The target is 7,8-dihydroneopterin aldolase from Bacteroidota: MENRITINDIRSYAFHGCMAEEEKTGAFFRTDVEMETDFRQAAENDDISGTVNYAAVYGIVQAEMKIRSRLIENVAYRIFVSIKKTFPQIKHLRIRVAKLNPPMDGNVGSAAVEIND

The starting binder is a nanobody: QVQLQESGGGLVQAGGSLRLSCAASGHTDSIKAVGWFRQAPGKEREFVGAILSIVGEASYADSVKDRFTISRDNAKNTVYLEMNNLKPEDTAVYYCAAGTNGNAWWPREGEYNYWGQGTQVTVSS

The two are predicted to dock like this:
């Protein structure tokens, strides 16, 4: 049986990117988090101790997004590591970070990276 | 295997400030969250706020949100509670507690594995 908790569409305003303009003009980012953990006992007993505190996960995402990275891969990696370290009960973690309306030639809605274990 | 020691309590006039310290020793790498609780005479112990050890993000009870700040110094294994604009109703014994899981950030005593002895804060009118 596969049990997942998801936090979708976390919006952040941040300054990640390689271009000089991106240090001064930020962009909007979307982060999605998916966590596999065995929360069956928490669900049966209405008890948080066996699950994952999604408000804390949200706090981790926002804290890491405040630290500028040149690469979206780097901020996604930092989020991934921080969540895994903070919640040992997570069996599998998926992190997707998307830069919305990226500053590039062309008509692109978003550019994203995804890390899974 | 984790020991916690509060310090910095005392007597202060209303409107004043105090800074409490919570020094951790032992297996401090296992600490994922540090919380502050307080207990006034004749009342139940209540949550004040907590900080996630890895990222330093803090949350607060509504009654203290604009006046108290939690911070950390990882090099000293110490968490601070900075209390400003203190009121007589802030008078209590203040406890720090450490959790080995990020779920401790949710204001629930059962998620905290280690507790300090407490330090008295008294706010005179």
């Amino acid at each position: 049986m596969e049990n997942r908790i998801t936090i979708n569409d976390i919006r952040s305003y941040a300054f990640h990117g390689c271009m000089a303009e991106e240090e001064k003009t930020g962009a909007f980012f979307r982060t999605d988090v998916e966590m596999e953990t065995d929360f069956r006992q928490a669900a049966e007993n209405d008890d948080i101790s066996g699950t994952v505190n999604y408000a804390a996960v949200y706090g981790i995402v926002q804290a890491e997004m405040k630290i500028r990275s040149r690469l979206i891969e780097n901020v996604a990696y930092r989020i991934f590591v921080s969540i895994k370290k903070t919640f040992p009960q997570i069996k599998h973690l998926r992190i997707r970070v998307a830069k919305l309306n990226p500053p590039m030639d062309g008509n692109v809605g978003s550019a994203a990276v995804e890390i899974n274990d | 295997q984790v020991q916690l020691q509060e310090s910095g309590g005392g007597l202060v006039q209303a409107g004043g400030s105090l800074r409490l310290s919570c020094a951790a020793s032992g297996h401090t790498d296992s600490i994922k969250a540090v919380g502050w609780f307080r207990q006034a005479p004749g009342k139940e112990r209540e949550f004040v706020g907590a900080i996630l050890s890895i990222v330093g993000e803090a949350s607060y009870a509504d009654s203290v949100k604009d006046r108290f700040t939690i911070s950390r110094d990882n090099a000293k294994n110490t968490v601070y509670l900075e209390m400003n604009n203190l009121k007589p109703e802030d008078t209590a014994v203040y406890y720090c507690a450490a959790g080995t899981n990020g779920n401790a950030w949710w204001p629930r005593e059962g998620e905290y594995n280690y507790w300090g002895q407490g330090t008295q804060v008294t706010v005179s009118s």

The site combines target helix residues, including A55, A56, G59, I60, S82, K85 and T86, with loop residues in the stretches D47–N53 and F87–Q89. Numbering runs sequentially along each chain, not by an antibody scheme. Every structure and outcome here is computed, not observed. All edits are to the binder, and each candidate is compared with the working design, the best so far.

## Candidate 1

Problem: What does N101→F do in CDR3?

Solution: It ranks far lower. N101 hydrogen-bonds to target Q89, and the variant has no reliable placement. A bulky ring unable to make that bond probably suits this polar spot poorly.

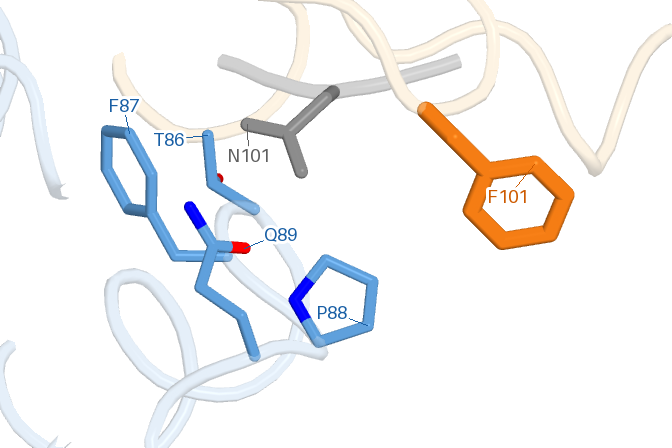
N101→F laid onto the earlier pose near target P88 and Q89, with the old side chain gray, the new orange and the target blue. Dashes in these pictures mark polar contacts in a single prediction; some don't hold up in repeat predictions, and the text doesn't count them.

## Candidate 2

Problem: How do V55→Y in CDR2 and N103→T and W105→M in CDR3 fare?

Solution: Computed binding drops sharply, and the pose becomes uncertain. Three footholds change together: V55 on target I60, A63 and E64, N103 bonding to the backbone of target T51 and N53, and W105 on target A55 and A56.

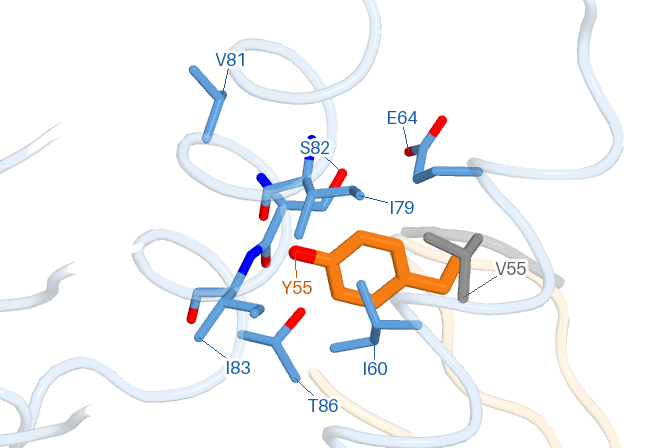
V55→Y laid onto the earlier pose near target I60, E64 and S82.

## Candidate 3

Problem: What follows from E57→Y in CDR2, with G102→Q and W105→L?

Solution: This ranks far lower, with no dependable pose. E57 lay against target G59, while G102 made a backbone hydrogen bond with target T86. Giving glycine a side chain could disturb that bond, and leucine offers less surface than tryptophan, but neither is tested alone.

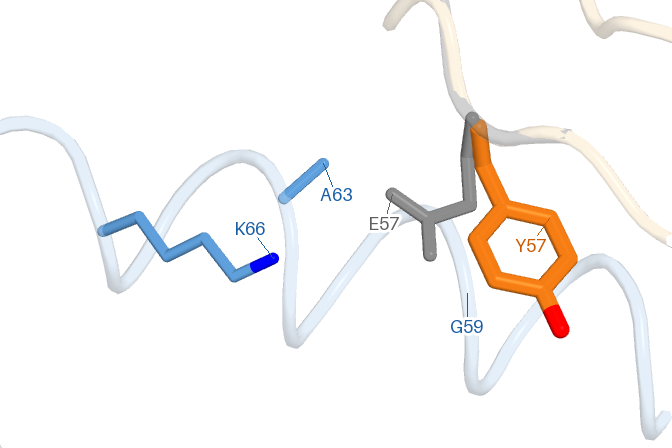
E57→Y laid onto the earlier pose near target G59 and A63.

## Candidate 4

Problem: What about K32→R in CDR1, with E57→L and R108→S?

Solution: Computed binding goes up, and this becomes the working design. R32 keeps the hydrogen bond to target K85's backbone. L57 covers target G59, perhaps suiting that bare helix surface better than a charge. S108 gives up a salt bridge to target D47, which the combination evidently can spare.

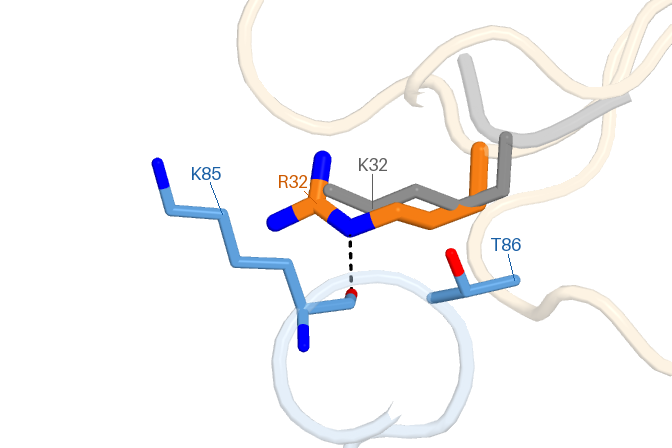
K32→R beside target K85 and T86.

## Candidate 5

Problem: How does L57→Y do alongside T100→V and N101→D in CDR3?

Solution: It ranks lower. Y57 still rests on target G59, but V100 loses a faint contact with target P88, and D101 loses the hydrogen bond to target Q89. Weaker contact with that loop may contribute.

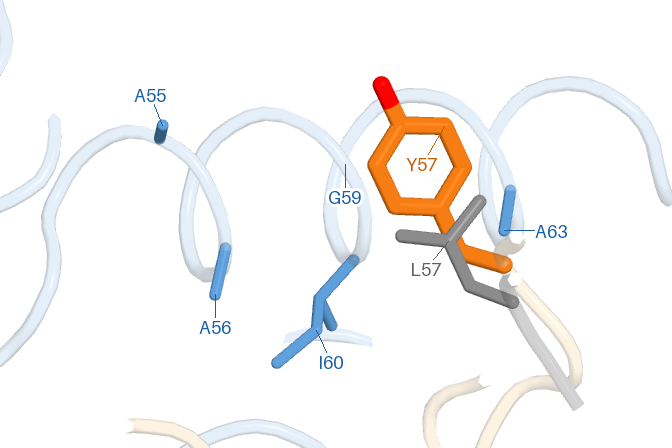
L57→Y near target G59, I60 and A63.

## Candidate 6

Problem: What happens with W106→G in CDR3?

Solution: The candidate ranks higher and is carried forward. Tryptophan's packing on target I48 and N53 disappears. However, binder E111 gains a hydrogen bond to target S49's backbone, W105 gains packing on target A55, and N101 switches from bonding to packing against target Q89. Glycine may let the loop settle more comfortably.

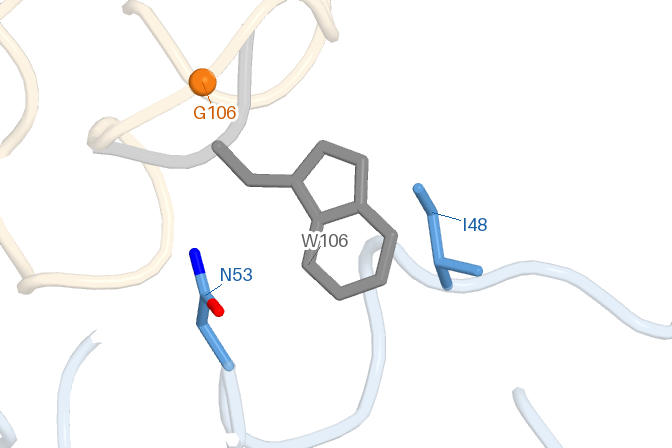
W106→G beside target I48 and N53.

## Candidate 7

Problem: Does I54→V in CDR2 matter?

Solution: Computed binding is essentially unchanged, so the working design stays. Both side chains pack on target S82 and K85, suggesting that isoleucine's extra carbon adds little.

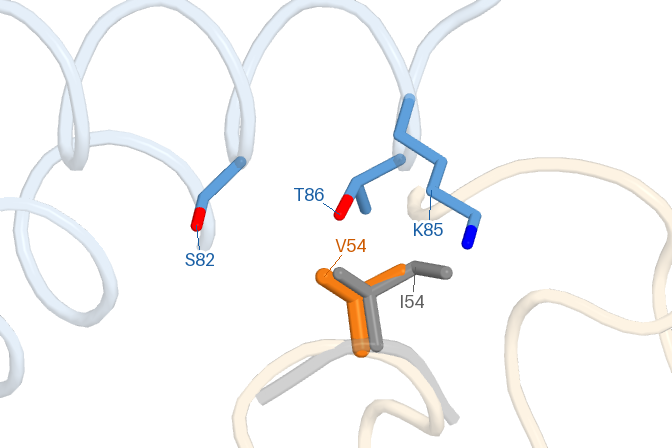
I54→V beside target S82, K85 and T86.

## Candidate 8

Problem: Where does L52→F in CDR2 rank?

Solution: Far lower. Leucine packs on target I60, and phenylalanine also reaches target A56 and T86. Yet binder N103 loses its packing on target V52, and W105 loses target A55. The ring probably crowds CDR3 out of place.

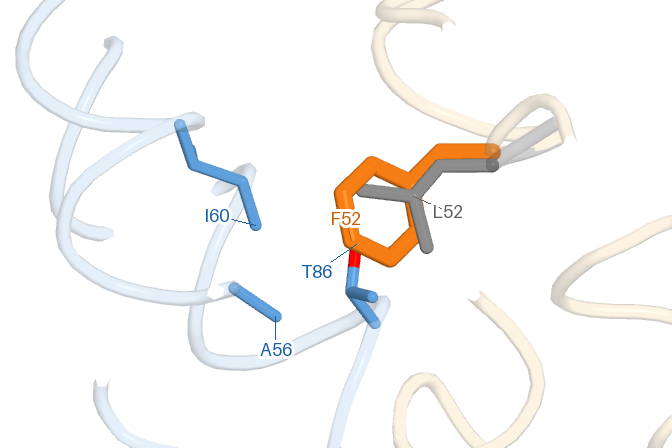
L52→F among target A56, I60 and T86.

## Candidate 9

Problem: What comes of S53→L and I54→V in CDR2, plus Y112→F in CDR3?

Solution: Computed binding rises, and all three edits enter the working design. V54 still packs on target S82 and K85, while positions 53 and 112 have no lasting target contact before or after. The contacts do not explain the gain.

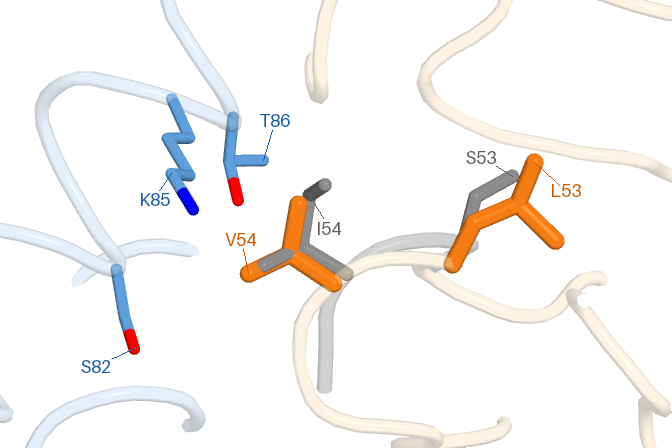
I54→V and S53→L, with target S82, K85 and T86.

## Candidate 10

Problem: How do L57→F, T100→V and the CDR3 edit N113→D perform?

Solution: Computed binding goes down. F57 adds target A63 to its contact with G59, position 100 still grazes target P88, and 113 stays out of contact. As in candidate 5, an aromatic at 57 accompanies T100→V, so their effects cannot be separated.

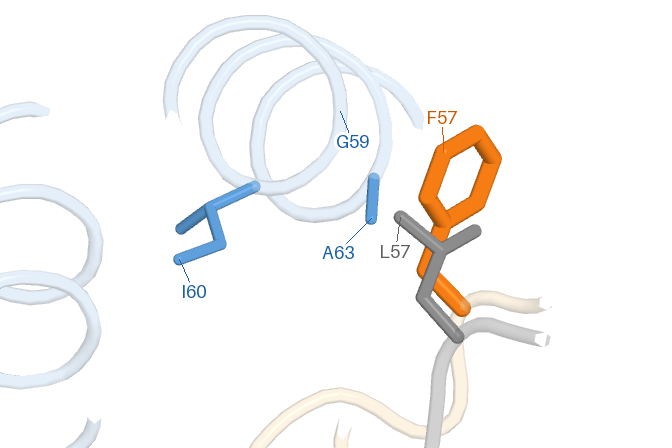
L57→F near target G59, I60 and A63.

## Candidate 11

Problem: What do the CDR3 edits N101→D, N103→F and E111→R do?

Solution: They rank far lower, leaving no credible pose. Arginine removes E111's like-charge pairing with target D47, but phenylalanine cannot reproduce N103's side-chain hydrogen bonding, a plausible cause of the drop.

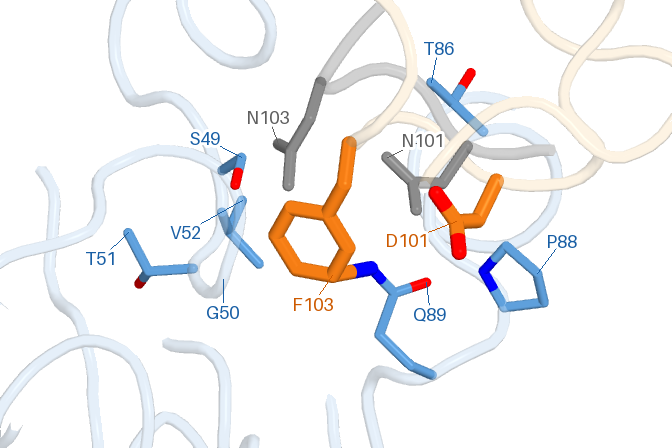
N103→F and N101→D near target T51, V52 and Q89.

## Candidate 12

Problem: What is the effect of N101→H, N103→S and W105→F?

Solution: Computed binding falls steeply. H101 still packs on target Q89. S103 keeps the backbone bonds to target T51 and N53 but loses packing on V52 and N53, and F105 keeps target A56 but loses A55. Hydrogen bonds without close packing may be insufficient.

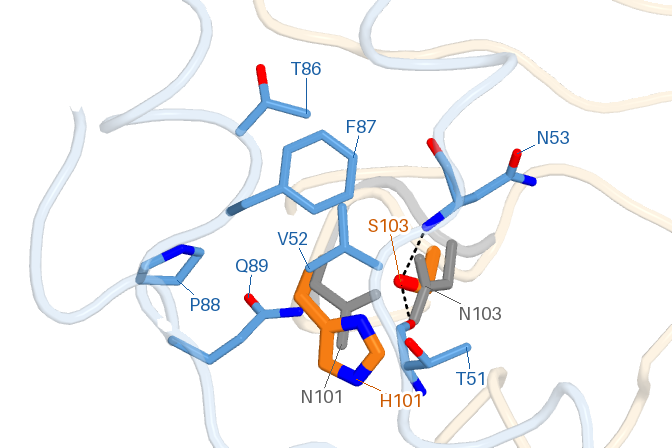
N103→S and N101→H near target T51, N53 and Q89.

## Candidate 13

Problem: How do R32→P, V55→I and L57→P compare?

Solution: The ranking holds about level, and the edits are not kept. P32 loses the bond to target K85 and packing on P88. I55 adds target A63 and E64, and P57 adds target I60 and A63. Gains and losses may cancel.

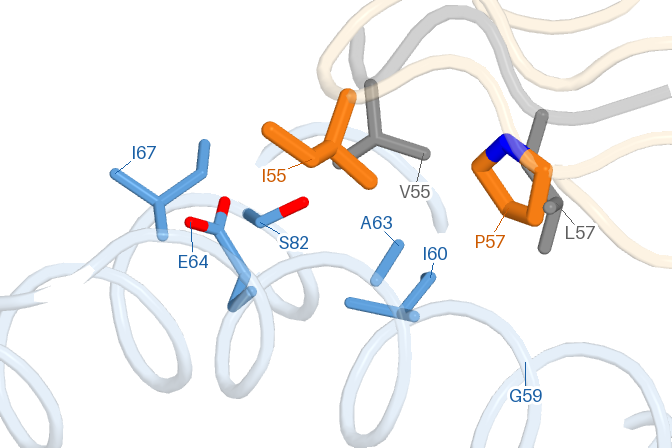
V55→I and L57→P near target G59, I60, A63 and E64.

## Candidate 14

Problem: What results from L52→F with V55→L and S108→N?

Solution: This ranks far lower. F52 again spreads over target A56, I60 and T86, while binder V54 loses target S82. L55 stays on target I60, and N108 only brushes target I48 and S49. Given candidate 8, phenylalanine is the likeliest cause.

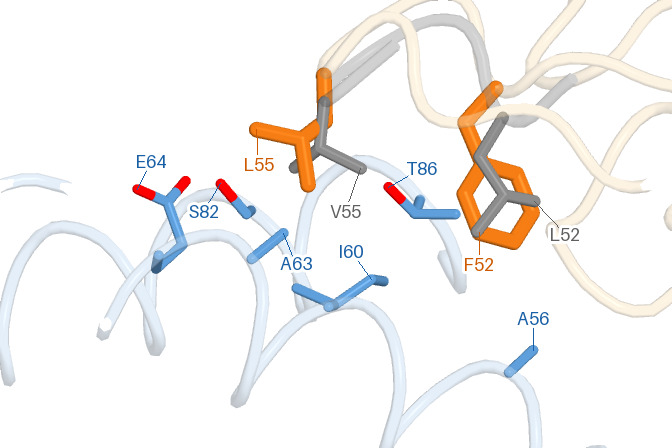
L52→F and V55→L near target A56, I60 and T86.

## Candidate 15

Problem: What does N103→Y do alone?

Solution: Computed binding goes down heavily, and no reliable pose emerges. Asparagine bonds to the backbone of target T51 and N53 while packing on V52 and N53. Tyrosine is also polar, but probably too large to fit that way.

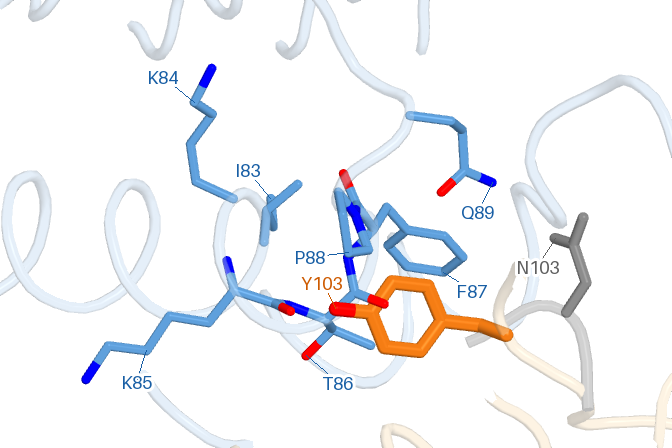
N103→Y laid onto the earlier pose near target T86, F87 and Q89.

## Candidate 16

Problem: And N103→Y together with R32→W and L57→S?

Solution: It ranks far lower, with its placement unresolved. The edits replace residues touching target K85 and G59 as well as the T51–N53 loop. Since N103→Y alone causes a large drop, the other two cannot be judged.

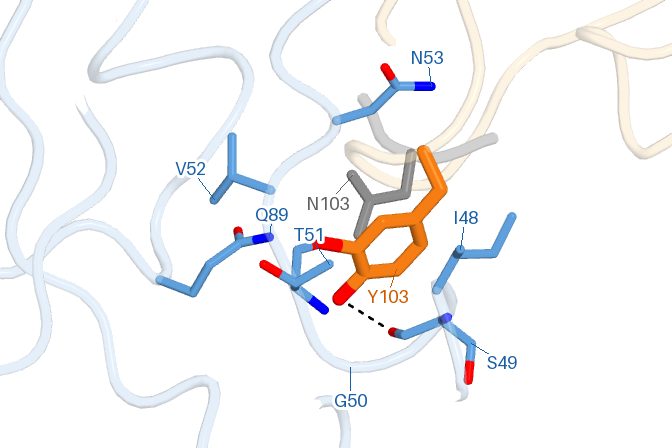
N103→Y near target T51, V52 and N53.

## Candidate 17

Problem: How do N101→S, N103→R and S108→R fare?

Solution: Computed binding is much lower. S101 hydrogen-bonds to target Q89, and R108 forms a salt bridge with target D47 and a hydrogen bond with S49. But R103 leaves target T51–N53 for Q89, and binder E111 loses target S49. The new bonds apparently cannot make up for these losses.

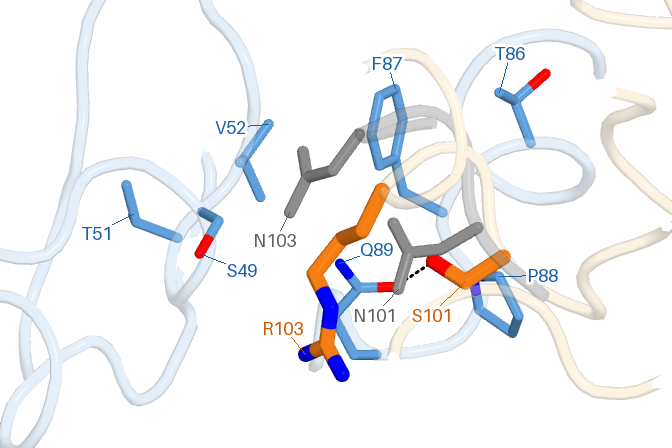
N103→R and N101→S near target T51, V52 and Q89.

## What this target wants

Candidate 9 is the best overall, ranking far above the start with a confidently predicted interface. It carries K32→R, S53→L, I54→V, E57→L, W106→G, R108→S and Y112→F.

Its sequence is: QVQLQESGGGLVQAGGSLRLSCAASGHTDSIRAVGWFRQAPGKEREFVGAILLVVGLASYADSVKDRFTISRDNAKNTVYLEMNNLKPEDTAVYYCAAGTNGNAWGPSEGEFNYWGQGTQVTVSS

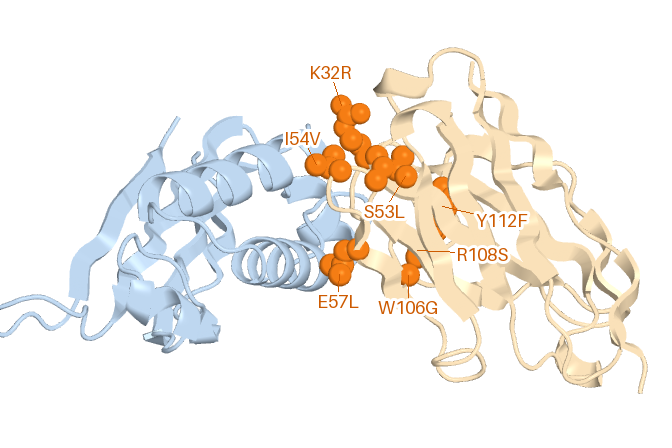
The final complex, with the target pale blue, the binder pale orange and side chains changed from the start as orange spheres.

In CDR3, the predictions favor compact polar residues against the target's loops. N103 bonds to the backbone of target T51 and N53, and every candidate replacing it ranks far lower. N101 meets target Q89, and E111 bonds to target S49's backbone despite nearby D47. G102 pairs with target T86 and W105 covers target A55 and A56, though neither is edited alone. At 106, glycine is favored over tryptophan.

Against the helices, the predictions favor moderate aliphatic side chains: binder L52 and V55 on target I60, valine or isoleucine at 54 on target S82 and K85, and L57 on target G59. Binder R32 adds a hydrogen bond to target K85's backbone.

The clearest things to avoid are phenylalanine at binder 52 or 101 and tyrosine at 103. Extra packing or a salt bridge to target D47 does not by itself ensure better computed binding, especially when existing CDR3 contacts are lost.